The target was the bacterial small ribosomal subunit protein bS6.

Target sequence: MALRPYETMIVFDTTVDAQSIQQALDRALETIRNHGGSPGALDRWGKRPLAYEIKKRKEGYYVVVEFAGESSTVDELDRILTLSDEVLRFKILRRHDRAPARVAAEA

Starting nanobody, numbered sequentially rather than by an antibody scheme: QVQLQESGGGLVQAGGSLRLSCAASGNSLSIRARGWYRQAPGKEREFVAAINWNGYTNYADSVKGRFTISRDNAKNTVYLQMNSLKPEDTAVYYCASGLPTYWGQGTQVTVSS

Computed backbone of the complex, before any changes:
């Protein structure tokens, strides 16, 4: 079964402690693993201004996670992130020009 | 730490509508993500809809376009508007908070053909 490359940008609430953010991130990664996917590169962008105020917050903690997965992986990740109170916003994108994480061994 | 109370279930003919409500109470009533799940006889509980604290919604494919989740933060209540109901929507509907951390007791929805 061929996995497809995705990335998700997750914007965490900076008013919660760092342990809570890490737990929410770990839950997202575990969701990917448990639903046919494989997490790849994780890029922490840190605190950034929000384009618009969310929950009276003017900034968020941005993380981008690359992963390989199936449609079921994406559907469950979307559901879990929707239900995660530590998450202010997120977006999941399919990356047609990238190798899947499982086969991302580069020449 | 949170109690959830569903209401609004009942018997309705196919094609009809129902509106479910889920009121939250407890000592930690900050605005939280909420979801609806359902369990038909002989089946596992399945996800129906979720709304996060800022209004982003997520729906199961089987209900998209027919069901709408919404919230009234002043009342700590979420709603599930169910339109164009089908016999296969017959189930006990549960409200949930978090991932889920808390469950309501359920409300029966029966859709007759």
């Amino acid at each position: 079964m061929a996995l497809r490359p995705y990335e998700t940008m997750i914007v965490f609430d900076t008013t919660v402690d760092a342990q809570s953010i890490q737990q929410a991130l770990d839950r997202a990664l575990e969701t990917i693993r448990n639903h046919g996917g494989s997490p790849g590169a994780l890029d922490r962008w840190g605190k950034r201004p929000l384009a618009y105020e969310i929950k009276k917050r003017k900034e968020g903690y941005y993380v981008v996670v690359e992963f390989a997965g199936e449609s079921s992986t994406v559907d469950e990740l979307d559901r879990i992130l929707t239900l995660s109170d530590e998450v202010l916003r997120f977006k999941i994108l399919r990356r047609h020009d990238r190798a899947p994480a499982r086969v991302a061994a580069e020449a | 730490q949170v109690q959830l109370q569903e209401s609004g279930g009942g018997l309705v003919q196919a094609g009809g509508s129902l509106r479910l409500s889920c009121a939250a109470s407890g000592n930690s009533l900050s605005i939280r993500a909420r979801g609806w799940y359902r369990q038909a006889p002989g089946k596992e509980r399945e996800f129906v809809a979720a709304i996060n604290w800022n209004g982003y919604t997520n729906y199961a494919d089987s209900v998209k376009g027919r069901f709408t989740i919404s919230r009234d933060n002043a009342k700590n209540t979420v709603y599930l508007q169910m339109n164009s109901l089908k016999p296969e929507d017959t189930a006990v509907y549960y409200c949930a908070s978090g991932l889920p951390t808390y469950w309501g007791q359920g409300t029966q929805v029966t859709v007759s053909s």

All structures and effects on binding were predicted by computer, not measured.

## Variant 1: positions 33, 52 and 56

Ala33→Ser + Asn52→His + Tyr56→Arg ranked higher than the starting nanobody and became the baseline. In CDR1, Ala33 had rested against target Leu83 and made a backbone hydrogen bond to Asp85. Serine kept both contacts and added hydrogen bonds to target Asp85 and the Thr82 backbone.

In CDR2, His52 lay against target Thr82, as asparagine had, but also hydrogen-bonded to the backbone of Ser84 and Val87. Arg56 replaced tyrosine's hydrogen bond to target Asp78 with a salt bridge. It gave up contact with Thr82 but stayed against Phe90 and bonded to its backbone. Nearby, binder Trp53 gained a bond to the target's Asp85 backbone and lost contact with Ile54. The richer polar network probably helped, although no substitution could be credited individually.

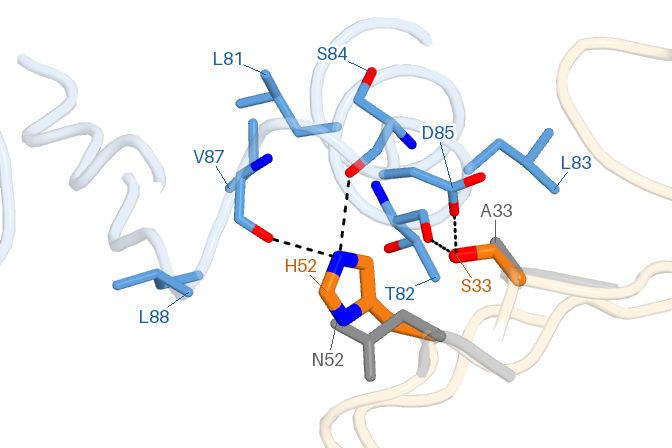
Ala33→Ser and Asn52→His, with old side chains in gray, new ones in orange, and target residues, including Thr82, Leu83 and Asp85, in blue. These views use one predicted model apiece and draw its polar contacts as dashes; the discussion ignores those that don't recur across predictions.

## Variant 2: position 57

Thr57→Ala ranked far lower than the baseline. This CDR2 threonine had only grazed target Thr82, yet without it the nanobody could not be placed reliably. So slight a contact did not explain the loss; the branched side chain may have supported the binder's local shape.

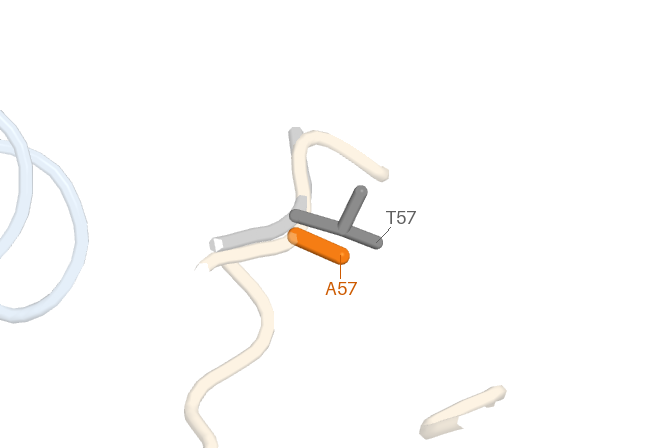
Thr57→Ala, with no target residue close enough to be drawn.

## Variant 3: position 58

With Asn58→Arg, the design ranked much lower. The CDR2 asparagine had hydrogen-bonded to target Asp78 while lying against Arg79 and Thr82. Arginine preserved the packing and formed a salt bridge with Asp78. Binder Arg56 gained contact with target Thr82, and binder Ser33 lost its bond to that residue's backbone.

A new salt bridge was therefore no guarantee of improvement. One possible cost was crowding another positive charge near binder Arg56 and target Arg79.

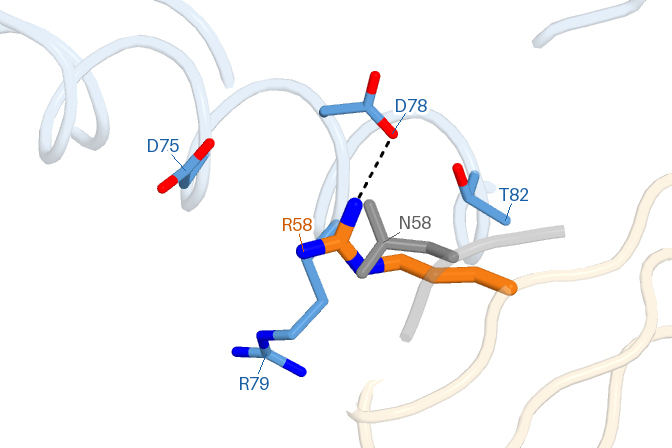
Asn58→Arg beside target Asp75, Asp78, Arg79 and Thr82.

## Variant 4: position 33

Ser33→Gly ranked far below the baseline and left the binding orientation uncertain. Serine had engaged target Thr82, Leu83 and Asp85. Glycine removed the hydroxyl and the carbon available for packing, and allowed more backbone freedom, any of which could have unsettled this part of CDR1.

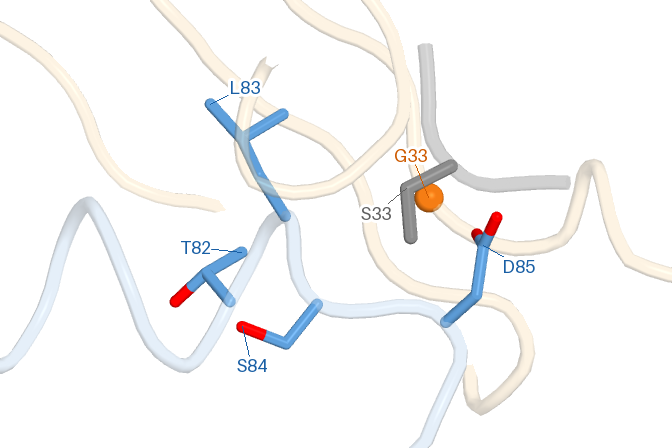
Ser33→Gly with target Thr82, Leu83, Ser84 and Asp85.

## Variant 5: positions 50, 54 and 98

The combination Ala50→Ile + Asn54→Glu + Gly98→Lys ranked much lower. In the baseline, CDR2's Ala50 sat against target Leu83, which CDR3's Gly98 also brushed, while binder Asn54 hydrogen-bonded to the backbone of target Leu88. Two larger side chains may have crowded Leu83, but there was no dependable model of the complex to check this against.

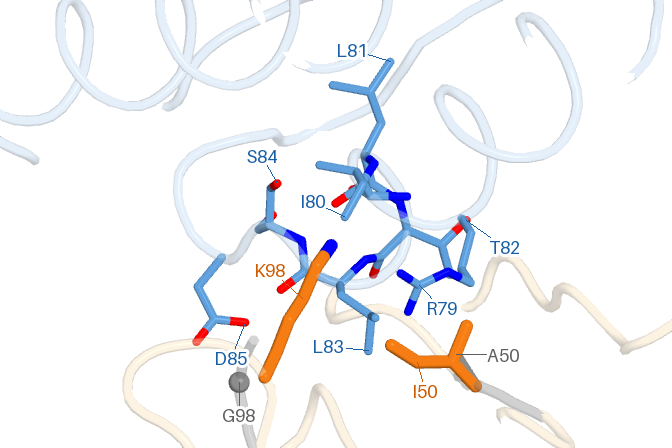
Gly98→Lys and Ala50→Ile, overlaid on the earlier design's pose, near target residues Arg79 to Asp85.

## Variant 6: positions 33 and 52

Ser33→Arg + His52→Phe also ranked far lower, with no clear binding arrangement. Both original side chains had hydrogen-bonded to the target stretch from Thr82 to Val87. Phenylalanine offered a ring without histidine's bonding nitrogens, and arginine was perhaps too long for serine's place.

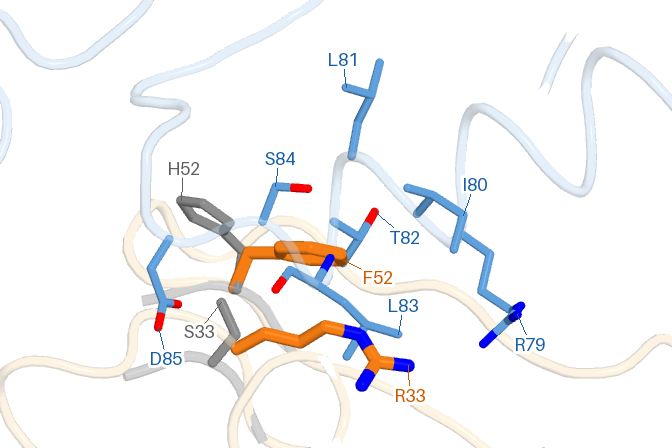
His52→Phe and Ser33→Arg, laid onto the earlier pose, with target residues including Thr82, Ser84 and Asp85.

## Variant 7: positions 50 and 52

Pairing Ala50→Arg + His52→Thr gave a much lower rank and an unresolved interface. A long, charged residue replaced the methyl group beside hydrophobic target Leu83. Threonine was probably too short to reproduce histidine's bonds to the target backbone at Ser84 and Val87. Either substitution could have been responsible.

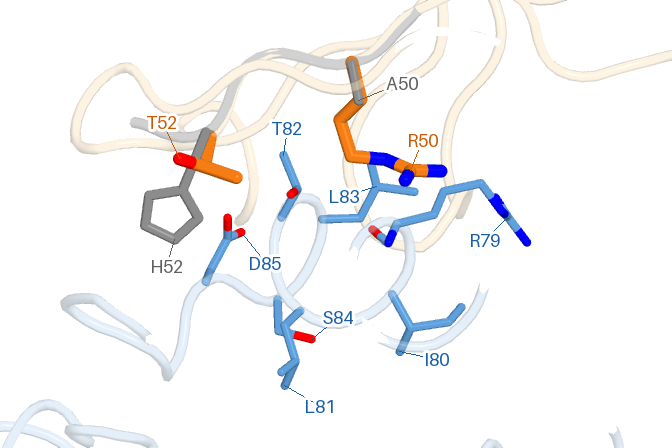
His52→Thr and Ala50→Arg, superimposed on the earlier pose, beside target Thr82, Leu83, Ser84 and their neighbours.

## Variant 8: positions 56 and 58

The variant carrying Arg56→Asn + Asn58→Val ranked far lower. Target Asp78 had been held by a salt bridge from binder Arg56 and a hydrogen bond from Asn58. Removing the charge from one and the polar group from the other plausibly weakened that anchor, though the new contacts could not be established.

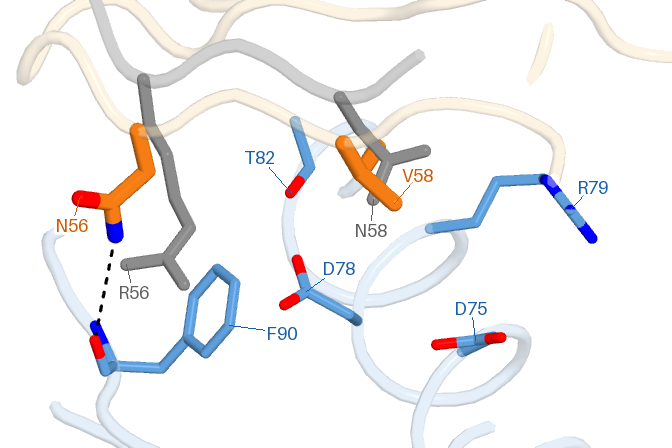
Asn58→Val and Arg56→Asn with target Asp75, Asp78, Arg79, Thr82 and Phe90.

## Variant 9: positions 58 and 98

Asn58→Lys + Gly98→Asp ranked much lower and yielded no trustworthy placement. Like arginine before it, lysine replaced a compact, neutral partner for target Asp78 with a positive charge near Arg79. Aspartate, meanwhile, introduced a charge where glycine had skimmed target Leu83. Both were plausible mismatches.

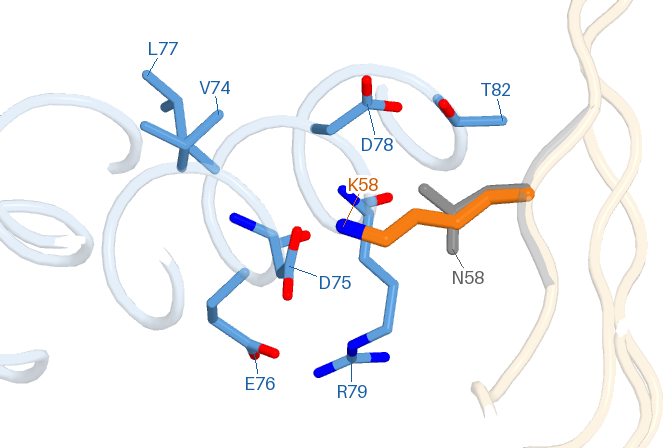
Asn58→Lys, overlaid on the earlier pose, among target residues including Asp75, Asp78, Arg79 and Thr82.

## Variant 10: positions 33, 34 and 50

Together, Ser33→Thr + Arg34→Asn + Ala50→Val ranked far lower. All three binder positions had bordered target Leu83, although CDR1's Arg34 made only marginal contact. Threonine retained a hydroxyl, but it and valine both added branching where space may have been tight. The modelled complex was too uncertain to confirm this.

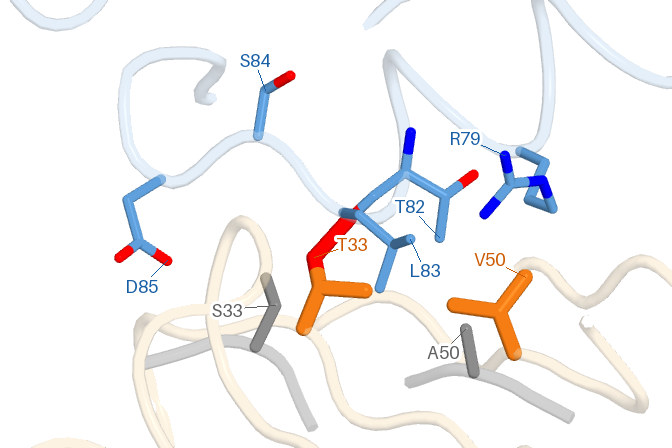
Ser33→Thr and Ala50→Val near target Arg79 and Thr82 to Asp85.

## Variant 11: positions 34, 50 and 54

Arg34→Leu + Ala50→Ile + Asn54→Arg ranked much lower, again without a settled orientation. It altered two neighbours of target Leu83 and replaced the asparagine bonded to the backbone of target Leu88. Enlarging binder residue 50 had now repeatedly accompanied a large drop, suggesting limited room, but always alongside other substitutions.

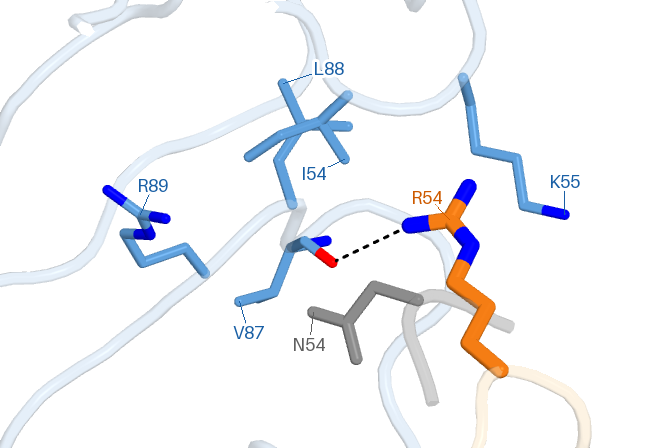
Asn54→Arg with target Ile54, Lys55, Val87, Leu88 and Arg89.

## Variant 12: position 54

Asn54→Met ranked far higher and became the new baseline. This CDR2 position traded its hydrogen bond to the target's Leu88 backbone for packing against target Ile54, Lys55 and Leu88. Flexible, nonpolar methionine probably suited the surface offered by two hydrophobic residues and lysine's hydrocarbon stem.

Binder Ser33 also lost its bond to the target's Thr82 backbone, so the same loss was unlikely to explain variant 3 by itself.

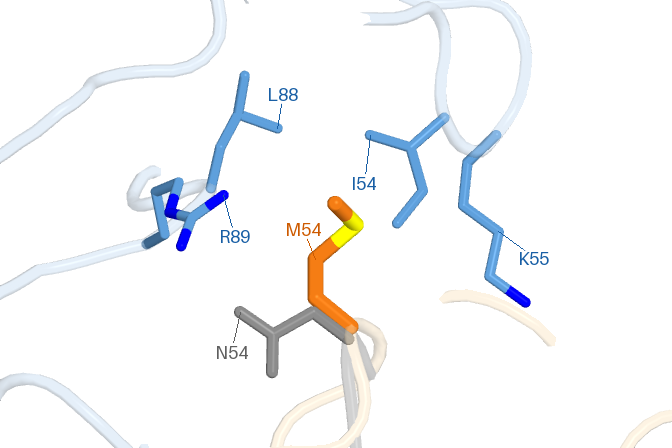
Asn54→Met with target Ile54, Lys55, Leu88 and Arg89.

## Variant 13: positions 33, 56 and 57

Against the Met54 baseline, Ser33→Arg + Arg56→Tyr + Thr57→Ser ranked far lower and could not be positioned with confidence. It put bulk beside target Leu83 and Asp85, removed the charge paired with Asp78, and trimmed the threonine near Thr82. Tyr56 had been accommodated in the starting nanobody, making the other two substitutions the likelier causes.

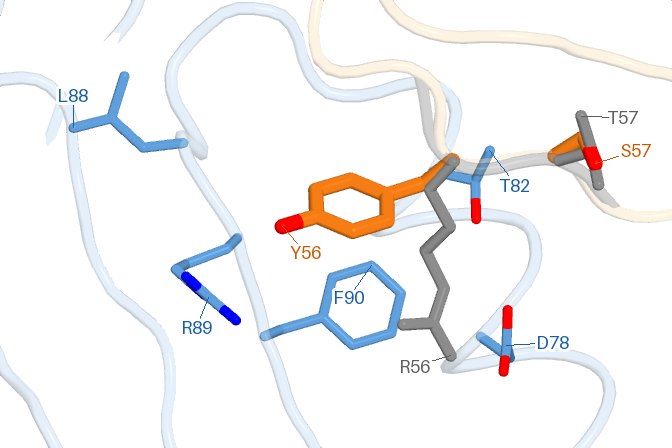
Arg56→Tyr and Thr57→Ser, laid onto the earlier pose, near target Asp78, Thr82 and Leu88 to Phe90.

## Variant 14: position 28

Ser28→Ile left the ranking essentially unchanged, and the baseline stayed as it was. Neither side chain at this CDR1 position made lasting contact with the target. Binder Arg32 gained a salt bridge to target Asp13, with no evident net benefit.

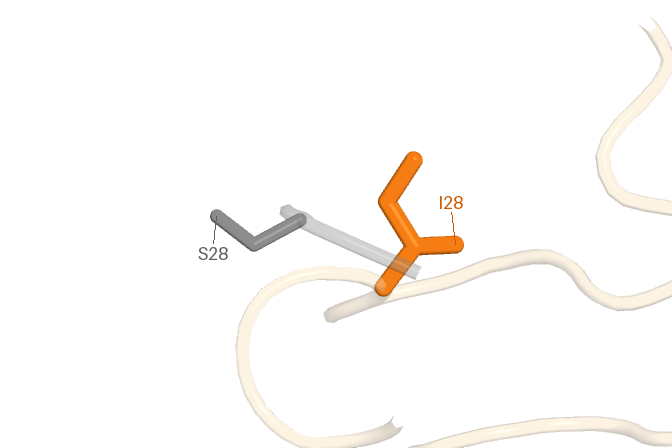
Ser28→Ile, with no target residue near enough to appear.

## Variant 15: positions 32 and 33

With Arg32→Asn + Ser33→His, the nanobody ranked much lower, and its placement became unreliable. Both CDR1 residues had held target Asp85, arginine through a salt bridge and serine through hydrogen bonds. Losing the charge could have hurt, as could forcing a ring into serine's position beside target Leu83.

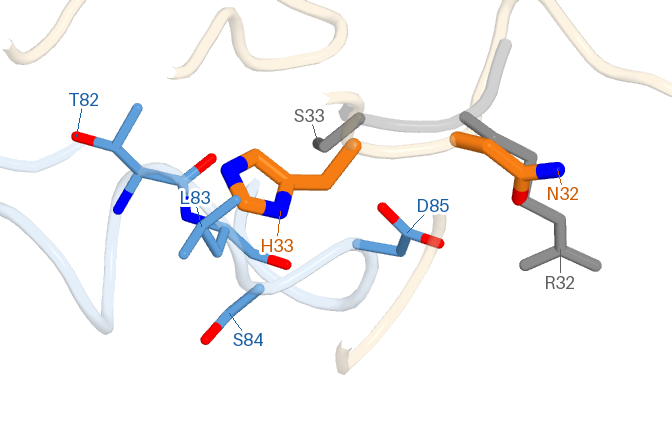
Ser33→His and Arg32→Asn, superimposed on the earlier pose, beside target residues Thr82 to Asp85.

## Variant 16: positions 28 and 100

Ser28→Ile + Pro100→Gly ranked higher, and both substitutions were kept. Neither position touched the target consistently, before or after. Elsewhere, binder Arg32 gained a salt bridge to target Asp13 and a hydrogen bond to the Asp85 backbone, while binder Trp53 bonded to the backbone of target Val87.

Ile28 alone had produced the Asp13 bridge without raising the rank, which pointed to Gly100, by itself or together with Ile28. Replacing a rigid proline in CDR3 may have let the loops settle differently.

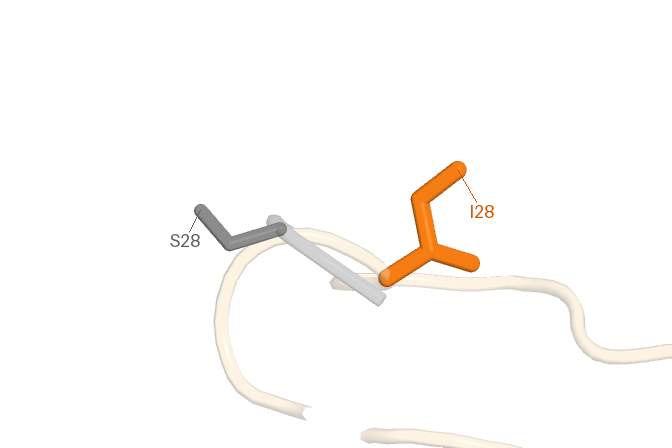
Ser28→Ile in this variant, with no target residue within drawing range.

## What the predictions favored

The best design carried Ser28→Ile + Ala33→Ser + Asn52→His + Asn54→Met + Tyr56→Arg + Pro100→Gly. It ranked far higher than the starting nanobody, and its interface was predicted with confidence.

Final sequence: QVQLQESGGGLVQAGGSLRLSCAASGNILSIRSRGWYRQAPGKEREFVAAIHWMGRTNYADSVKGRFTISRDNAKNTVYLQMNSLKPEDTAVYYCASGLGTYWGQGTQVTVSS

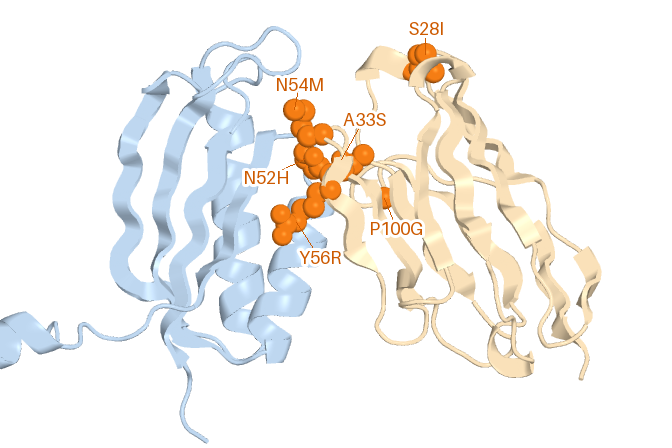
The whole final complex, with the target in pale blue, the binder in pale orange, and side chains that differ from the start as orange spheres.

Along the target's Thr82 to Val87 stretch, the predictions favored polar partners on the binder: small, hydroxyl-bearing Ser33, hydrogen-bonding His52, and positive Arg32, which also reached target Asp13. At target Asp78, they favored positive Arg56 paired with compact, neutral Asn58.

Nonpolar packing completed the modelled interface. Binder Met54, the clearest single gain, joined Trp53 against target Lys55 and Leu88. Small Ala50 and hydrophobic Leu99 met target Leu83, and framework Phe47 lay against target Arg79. Away from the contacts, the predictions favored keeping Thr57 and, alongside Ile28, a flexible Gly100.

The clearest binder substitutions to avoid were glycine at 33, alanine at 57 and arginine at 58. Larger residues at 33, 50 or 98, around target Leu83, and replacements for His52 were also disfavored, although that evidence came only from combined substitutions.